Interviewer: What is the target?

Designer: A bacterial HicA family toxin, from a type II toxin-antitoxin system.

Interviewer: The target sequence is: MPWCESSPVARGKLRVLSGQEVCLILERHGFRRLRQRGSHIVMQGVSPAGKTTTVPVPNHKELRTGTLLSIIRQSGVPRSEFEERPRRVEYRGEVPLRR

The starting nanobody is: QVQLVESGGGLVQAGGSLRLSCAASGLDISDYPLGWFRQAPGKEREFVAAINVVGNPEYADSVKGRFTISRDNSKNTQYLQMNSLKPEDTAVYYCAASRKFIGVKASSWDYWGQGTQVTVSS

Here is the predicted structure of the unmutated complex.
Amino acid sequence: MPWCESSPVARGKLRVLSGQEVCLILERHGFRRLRQRGSHIVMQGVSPAGKTTTVPVPNHKELRTGTLLSIIRQSGVPRSEFEERPRRVEYRGEVPLRR
Amino acid sequence: QVQLVESGGGLVQAGGSLRLSCAASGLDISDYPLGWFRQAPGKEREFVAAINVVGNPEYADSVKGRFTISRDNSKNTQYLQMNSLKPEDTAVYYCAASRKFIGVKASSWDYWGQGTQVTVSS
């Protein structure tokens, strides 16, 4: 199986993200900004075996869900990096722990 | 304090097999891509194999079909099964873990073991 294709199925809700925010996530995982082409930022990554992958990211204020899912699939970065994280708030039924 | 500790290296005849282990402490390997690199005398450290967080492996062309990387998250350990060994496989083998999902160069990997010698005699 290709390194950059994620395993399926995550359970969490995707965040509402801009193209710039997606690029920051990709950069944390080793992608670099290669160039900007019109409204797209071309992100480049290299797998451990040396295979090059490019992922175009629309430079929009808010990406559509289908576009974000396509970027996740192409990048191989786990979907969980793009999901809403529970805050460090722990509920014990009666009173939520603040955080 | 992250620590990776290799074991299972040694001297083996060409055509033989070895299994390397890399036990981790101070990090949960289930969250990390894992890998093996090797370094022969006078050469740069080179990529051997990697396995991502969901178990998908990649291999250097020189070891494809002979080496198998695996992970056992419940034991916090990764393995490298090396079959059909050749004298050219002689090197110090290092295990590694990375916070990044992309990156080929050794400098891209964040955590390293101390290395274990593998010597394949002809």

Where does it sit?

Designer: Numbering each chain sequentially, it covers the target's helix end at His29, the following Gly30 and Phe31, the strand and loop from Gly45 to Ala49, and the region around Pro78. It also contacts target Trp3. All structures and binding outcomes here are computed, not measured.

Interviewer: What do K100R and V104P do in the binder's CDR3?

Designer: Lys100 rests against target His29, and Val104 against Pro48. The pair is predicted to impair binding. The variant has no reliable placement, so contacts cannot explain the loss or divide the blame.

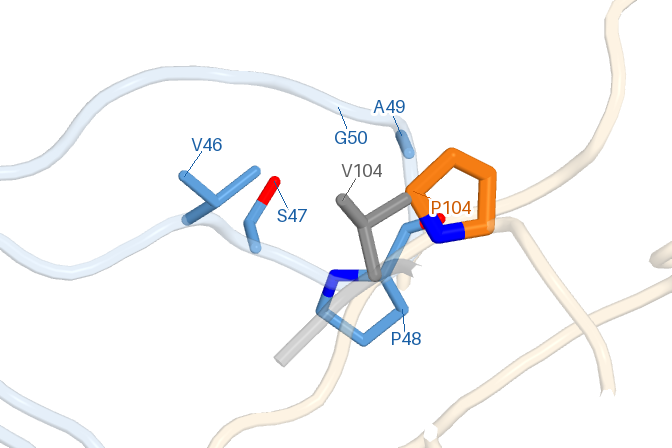
V104P near target Val46, Ser47 and Pro48, with the old side chain gray, the new one orange and target residues blue. The close-ups each come from a single predicted structure, whose polar contacts are dashed; the discussion ignores those that don't recur across predictions.

Interviewer: And K100Y with I102P?

Designer: Lys100 meets His29, while Ile102 hydrogen-bonds to that residue backbone to backbone and lies against target Gly30, Phe31, Gly45 and Val46. This is a large predicted loss, with no dependable structure. Proline lacks an amide hydrogen and may disrupt the backbone pairing, though the tyrosine could also contribute.

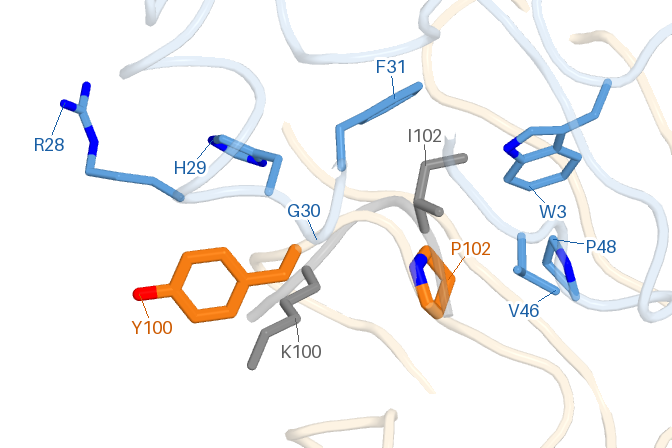
I102P and K100Y near target His29, Gly30, Phe31 and Val46.

Interviewer: What about P33W, I51F and G103V?

Designer: Pro33 in CDR1 contacts target Trp3, Ile51 in CDR2 grazes it, and Gly103 makes a backbone hydrogen bond with Val46. The variant ranks far worse. Its placement is uncertain, but three enlargements at once may cause crowding.

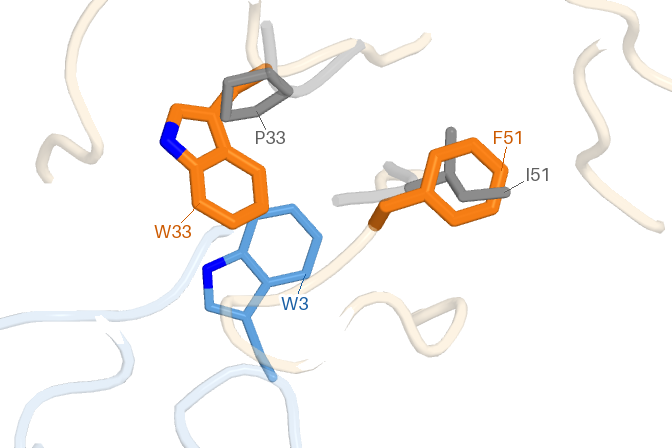
P33W and I51F near target Trp3, overlaid on the earlier design's position.

Interviewer: Suppose tyrosines go in, with I51Y, K100Y and F101Y.

Designer: Ile51 skims Trp3 and Lys100 meets His29. Phe101 lies against target His29 and Pro78, its backbone bonding to Trp3 and His29. The set comes out far behind in the prediction. Without a trustworthy complex, I can only suspect that the added bulk fits poorly.

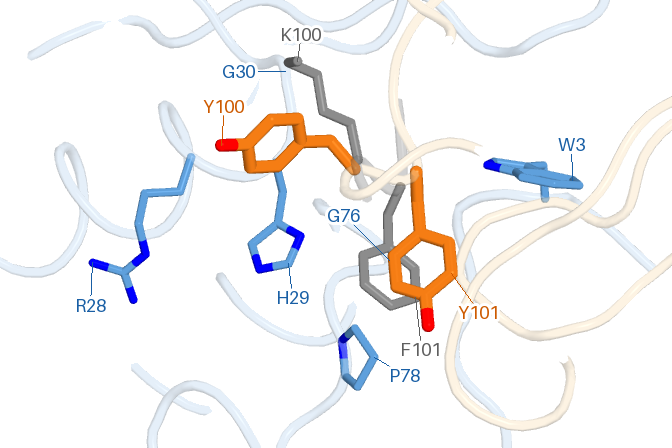
F101Y and K100Y near target Trp3, His29 and Pro78, overlaid on the earlier design's position.

Interviewer: How do F101M and I102S fare?

Designer: Both original residues bond to His29's backbone, with Phe101 reaching Pro78 and Ile102 covering the Phe31 patch. The result is a predicted loss. The geometry is unresolved, though small, polar serine would plausibly cover that nonpolar patch less well.

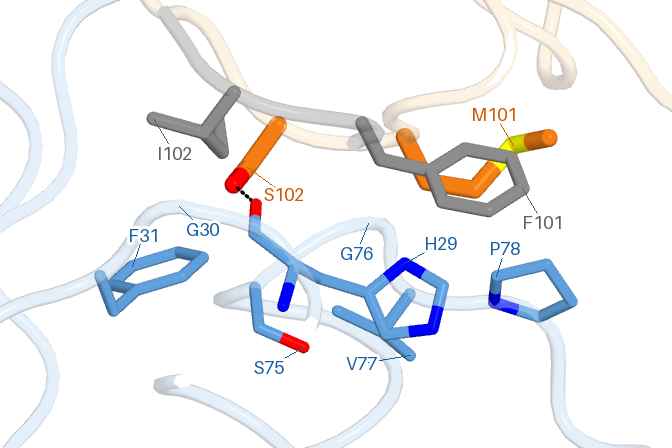
I102S and F101M near target His29, Phe31 and Pro78.

Interviewer: What happens with F101A, G103A and V104P?

Designer: Phe101 touches Trp3, His29 and Pro78, Gly103 bonds to Val46, and Val104 meets Pro48. Together the edits are predicted to improve binding, and this becomes the incumbent, the best design so far.

The nanobody shifts. Ala101 keeps the backbone pairing, adds another hydrogen bond to His29 and nestles against target Val77. Ala103 and Pro104 touch the Pro48 region only lightly, and the Val46 bond goes. Binder Pro33, Ala50 and position 101 leave Trp3, and Ala50 also leaves Pro48. A smaller residue at 101 may let the loop seat better, but no edit is isolated. Since V104P also appeared in a losing variant, context seems to matter.

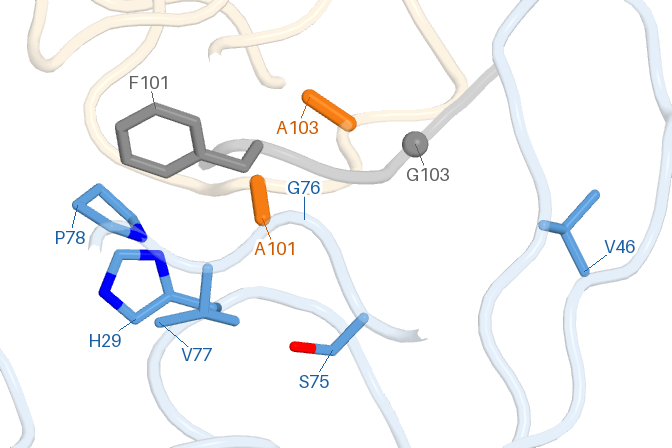
F101A and G103A near target His29, Val46 and Val77.

Interviewer: From that incumbent, what about D31S and N56D?

Designer: Asp31 in CDR1 brushes target Pro78 and Ser80, while Asn56 in CDR2 has no lasting contact. Predicted binding is about unchanged, so the incumbent stays. Ser31 still brushes Pro78 and Asp56 remains uninvolved, suggesting that little depends on these residues here.

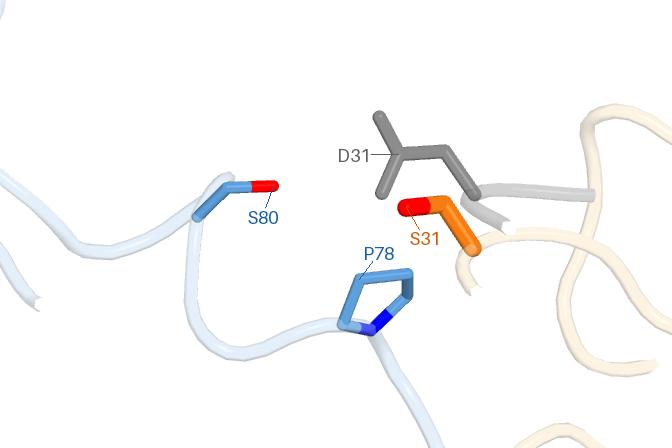
D31S near target Pro78 and Ser80.

Interviewer: And D28T with A101S?

Designer: Binder Asp28 holds no stable contact, whereas Ala101 sits against His29 and Val77. The variant ranks far worse. Yet Ser101 keeps those contacts and adds a hydrogen bond to His29, while Thr28 stays uninvolved. The contacts don't explain it, though partly burying a hydroxyl might cost more than its bond repays.

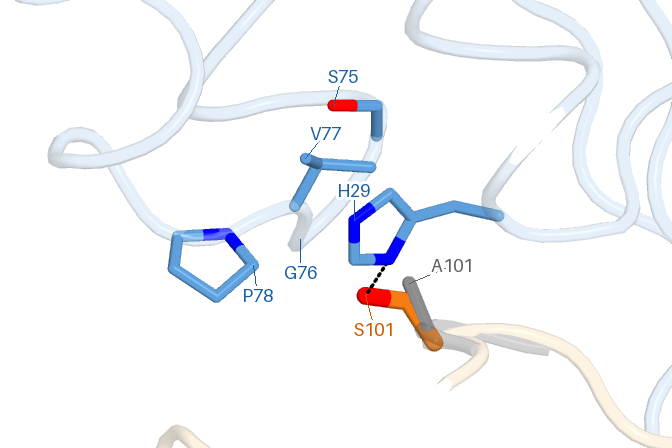
A101S near target His29 and Val77.

Interviewer: What comes of I102F and P104A?

Designer: Ile102 bonds to His29 and covers Phe31, Gly45 and Val46, while Pro104 skims Val46 through Pro48. The pair comes out behind in the prediction. Phe102 additionally reaches target Gly30, Ser47 and Thr53, Ala104 meets Val46, and binder Ala50 and Trp109 close on Pro48. A rigid ring may fit awkwardly despite that coverage, or the loop may miss proline's restraint.

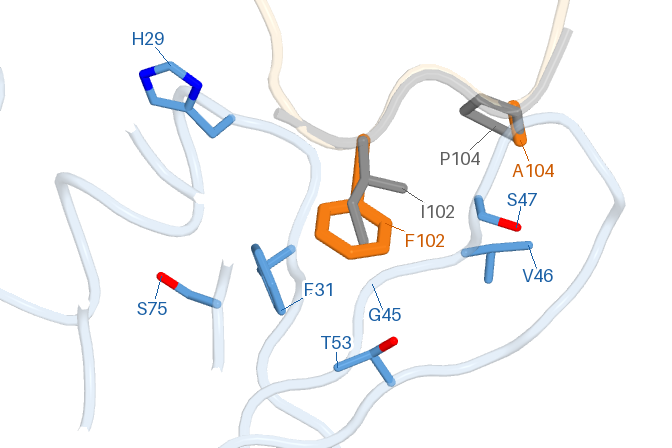
I102F and P104A near target Phe31, Val46, Ser47 and Thr53.

Interviewer: Take D31Y, Y32E and K100H.

Designer: Asp31 lightly touches Pro78 and Ser80, Tyr32 grazes target Arg98, and Lys100 leans on His29. These are predicted to impair binding severely, and no credible arrangement emerges. Every variant with a ring at 100 has lost heavily, though always alongside other edits.

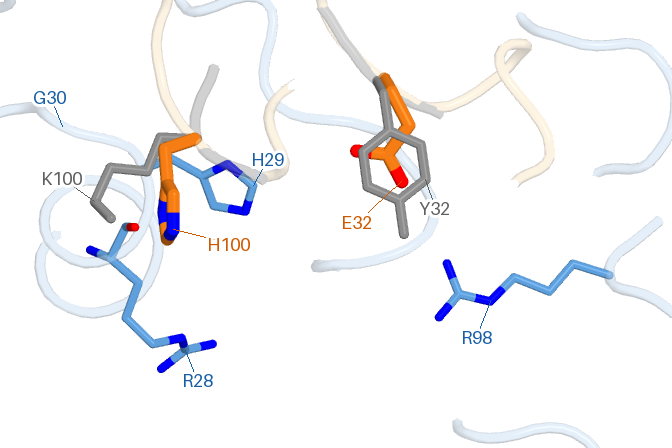
K100H and Y32E near target His29 and Arg98, overlaid on the earlier design's position.

Interviewer: How about V53A, Y59R and A103I?

Designer: Val53 in CDR2 contacts target Gly76, while Tyr59 just reaches Ala49 and Ala103 just reaches Pro48. A large predicted loss follows. Ala53 only skims Gly76 and Pro78, with binder Val54 now meeting Gly76. Arg59 stays marginal, and Ile103 presses on Pro48. Lost nonpolar contact at 53 or bulk at 103 could be responsible.

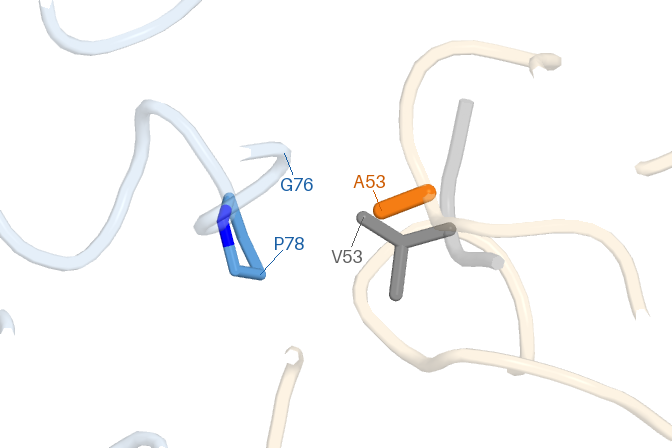
V53A near target Gly76 and Pro78.

Interviewer: And D31G, Y32W and N56K?

Designer: Asp31 has faint contacts with Pro78 and Ser80, Tyr32 with Arg98, and Asn56 has none that persist. The variant ranks worse. Gly31 keeps only a light touch on Pro78, and neither Trp32 nor Lys56 engages the target. Such small contact changes explain little, though glycine might loosen CDR1.

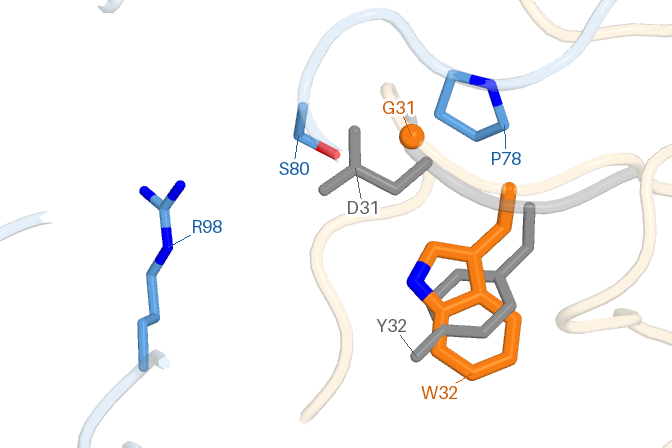
D31G and Y32W near target Pro78, Ser80 and Arg98.

Interviewer: What do A103E and W109V do?

Designer: Both CDR3 residues sit at the edge of target Pro48. The pair falls far behind in the prediction, with no reliable docking. Glutamate brings charge beside a nonpolar ring, and valine removes a broad aromatic surface that may support the loop. Either could hurt.

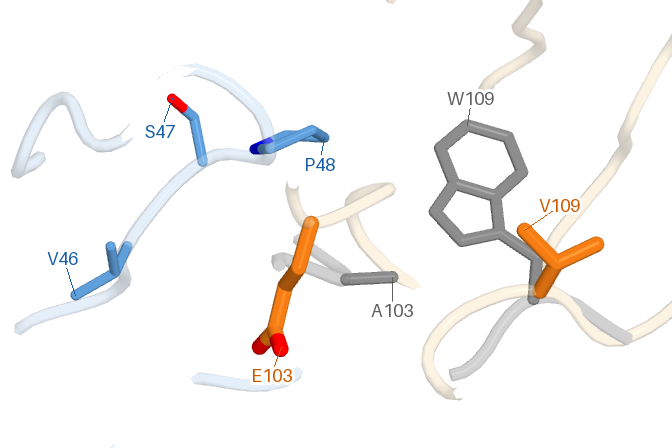
A103E and W109V near target Val46 and Pro48, overlaid on the earlier design's position.

Interviewer: What about I102V with A103L?

Designer: Ile102 pairs with His29 and spans Phe31, Gly45 and Val46, while Ala103 grazes Pro48. This is a predicted loss. Val102 keeps the pairing and meets Gly30 but no longer reaches Val46. Leu103 bonds to Val46's backbone, and binder Ala50 and Trp109 gain contact with Pro48. Valine may underfill the patch, or leucine may strain the loop.

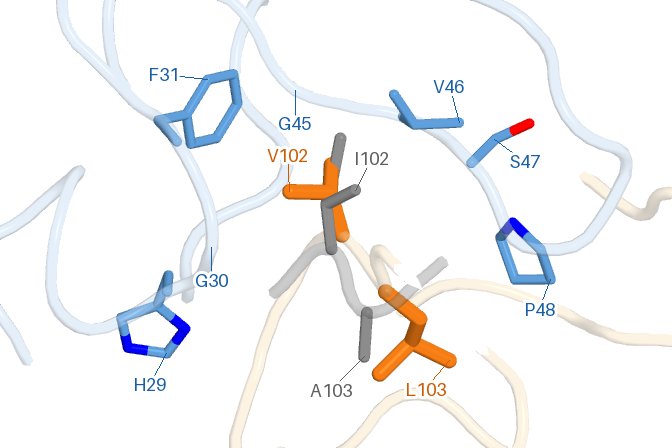
I102V and A103L near target His29, Phe31, Val46 and Pro48.

Interviewer: And N56Y, A103H and P104L?

Designer: Asn56 has no regular partner, while Ala103 and Pro104 lightly border the target's Pro48 loop. The variant ranks far worse and cannot be placed with confidence. Two larger neighbors may overcrowd this part of CDR3.

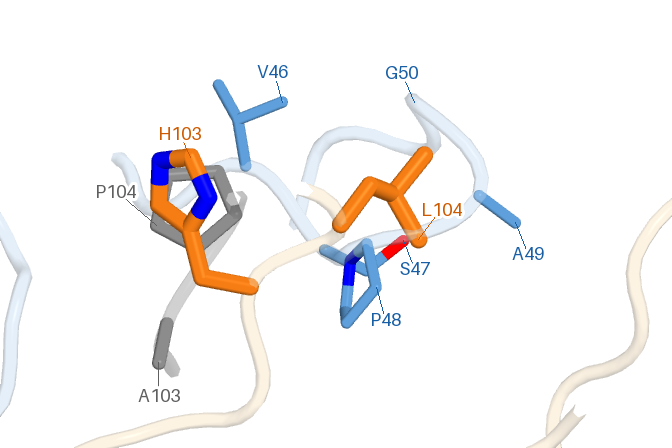
A103H and P104L near target Val46 through Gly50, overlaid on the earlier design's position.

Interviewer: How do D28N and Y32N compare?

Designer: Binder Asp28 has no consistent contact, and Tyr32 only brushes Arg98. The prediction is essentially level, leaving the incumbent in place. Neither asparagine engages the target, so that brush appears dispensable.

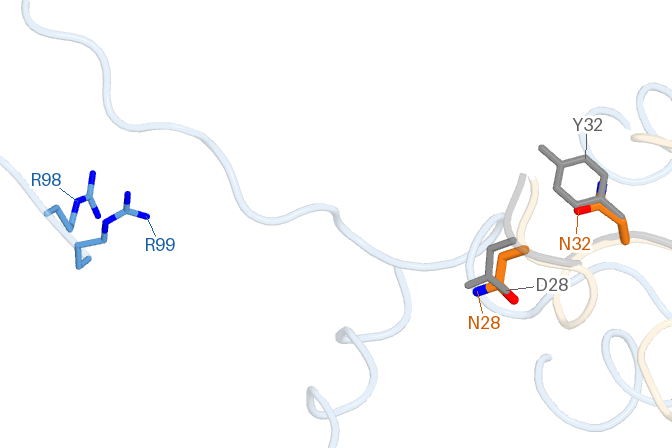
D28N and Y32N, shown with target Arg98 and Arg99.

Interviewer: What happens with P33L and K100R?

Designer: Pro33 now lacks a stable contact, and Lys100 rests on His29. The pair comes out ahead in the prediction and becomes the incumbent. Arg100 stays on His29, Leu33 makes no lasting contact, and binder Asp31 gains a hydrogen bond to target Ser80. Leucine may let CDR1 settle differently. K100R was also in an earlier losing variant, so I cannot credit it alone.

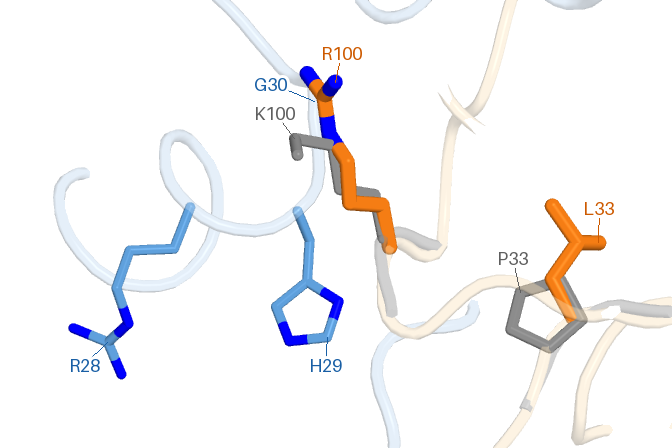
K100R and P33L, shown with target Arg28, His29 and Gly30.

Interviewer: From there, what about R100K and A103R?

Designer: Arg100 contacts His29, and Ala103 skims Pro48. They are predicted to impair binding greatly. Lys100 still meets His29, and Arg103 only grazes Val46 through Pro48. Binder Pro104 and Trp109 gain contact with that stretch, but binder Arg99 loses its backbone hydrogen bond to His29, and Ile102 leaves Gly30. Lysine served in earlier incumbents, so I suspect the bulky Arg103 of displacing the loop.

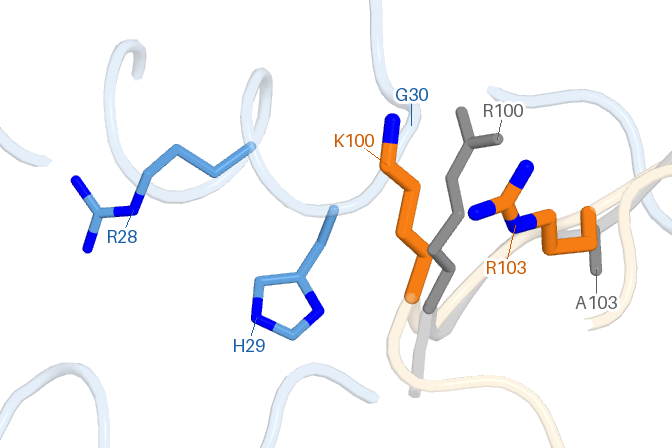
R100K and A103R, shown with target Arg28, His29 and Gly30.

Interviewer: And I102M with S108D?

Designer: Ile102 bonds to His29 and covers Gly30, Phe31, Gly45 and Val46, while Ser108 in CDR3 has no settled contact. This is a predicted gain, and both edits are kept. Met102 retains those contacts and extends to Ser47 and Thr53. Binder Leu33 and Ala50 now meet Pro48, and Pro104 meets Val46. Phenylalanine reached the same residues in a losing variant, so methionine's flexibility may matter. Asp108 makes no steady contact but could contribute indirectly.

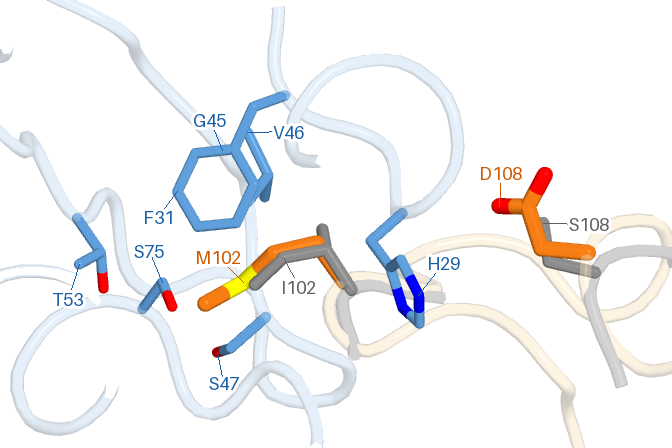
I102M and S108D, shown with target Phe31, Val46, Ser47 and Thr53.

Interviewer: Which design is best overall?

Designer: That last one, carrying P33L, K100R, F101A, I102M, G103A, V104P and S108D. It ranks far better than the start, with a confidently predicted interface.

Its sequence is: QVQLVESGGGLVQAGGSLRLSCAASGLDISDYLLGWFRQAPGKEREFVAAINVVGNPEYADSVKGRFTISRDNSKNTQYLQMNSLKPEDTAVYYCAASRRAMAPKASDWDYWGQGTQVTVSS

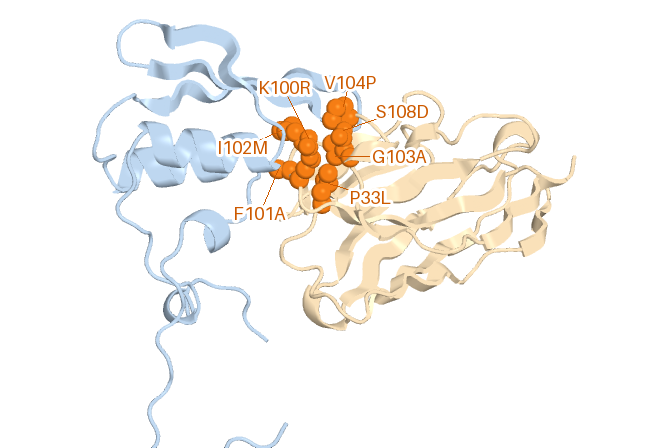
The final complex, with the target pale blue, the binder pale orange and the changed side chains as orange spheres.

Interviewer: So what does this target want from a binder?

Designer: The predictions favor a CDR3 held to target His29 by backbone hydrogen bonds from binder positions 99, 101 and 102, with arginine alongside at 100. They favor small, nonpolar alanine at 101 against Val77, and long, flexible methionine at 102 across the patch from Phe31 to Thr53. Alanine at 103 and proline at 104 suit the stretch beside Val46.

Around that core, they favor nonpolar cover for target Pro48 from binder Leu33, Phe47, Ala50 and Trp109, and for Pro78 from Val53. Binder Asp31 and Glu58 supply hydrogen bonds to target Ser80 and Ser47.

They disfavor variants with rings at 100, serine at 101, proline or short side chains at 102, and anything larger than alanine at 103, although those edits all came in combinations. Extra contacts alone do not ensure a predicted gain, and fit around His29 appears to matter more.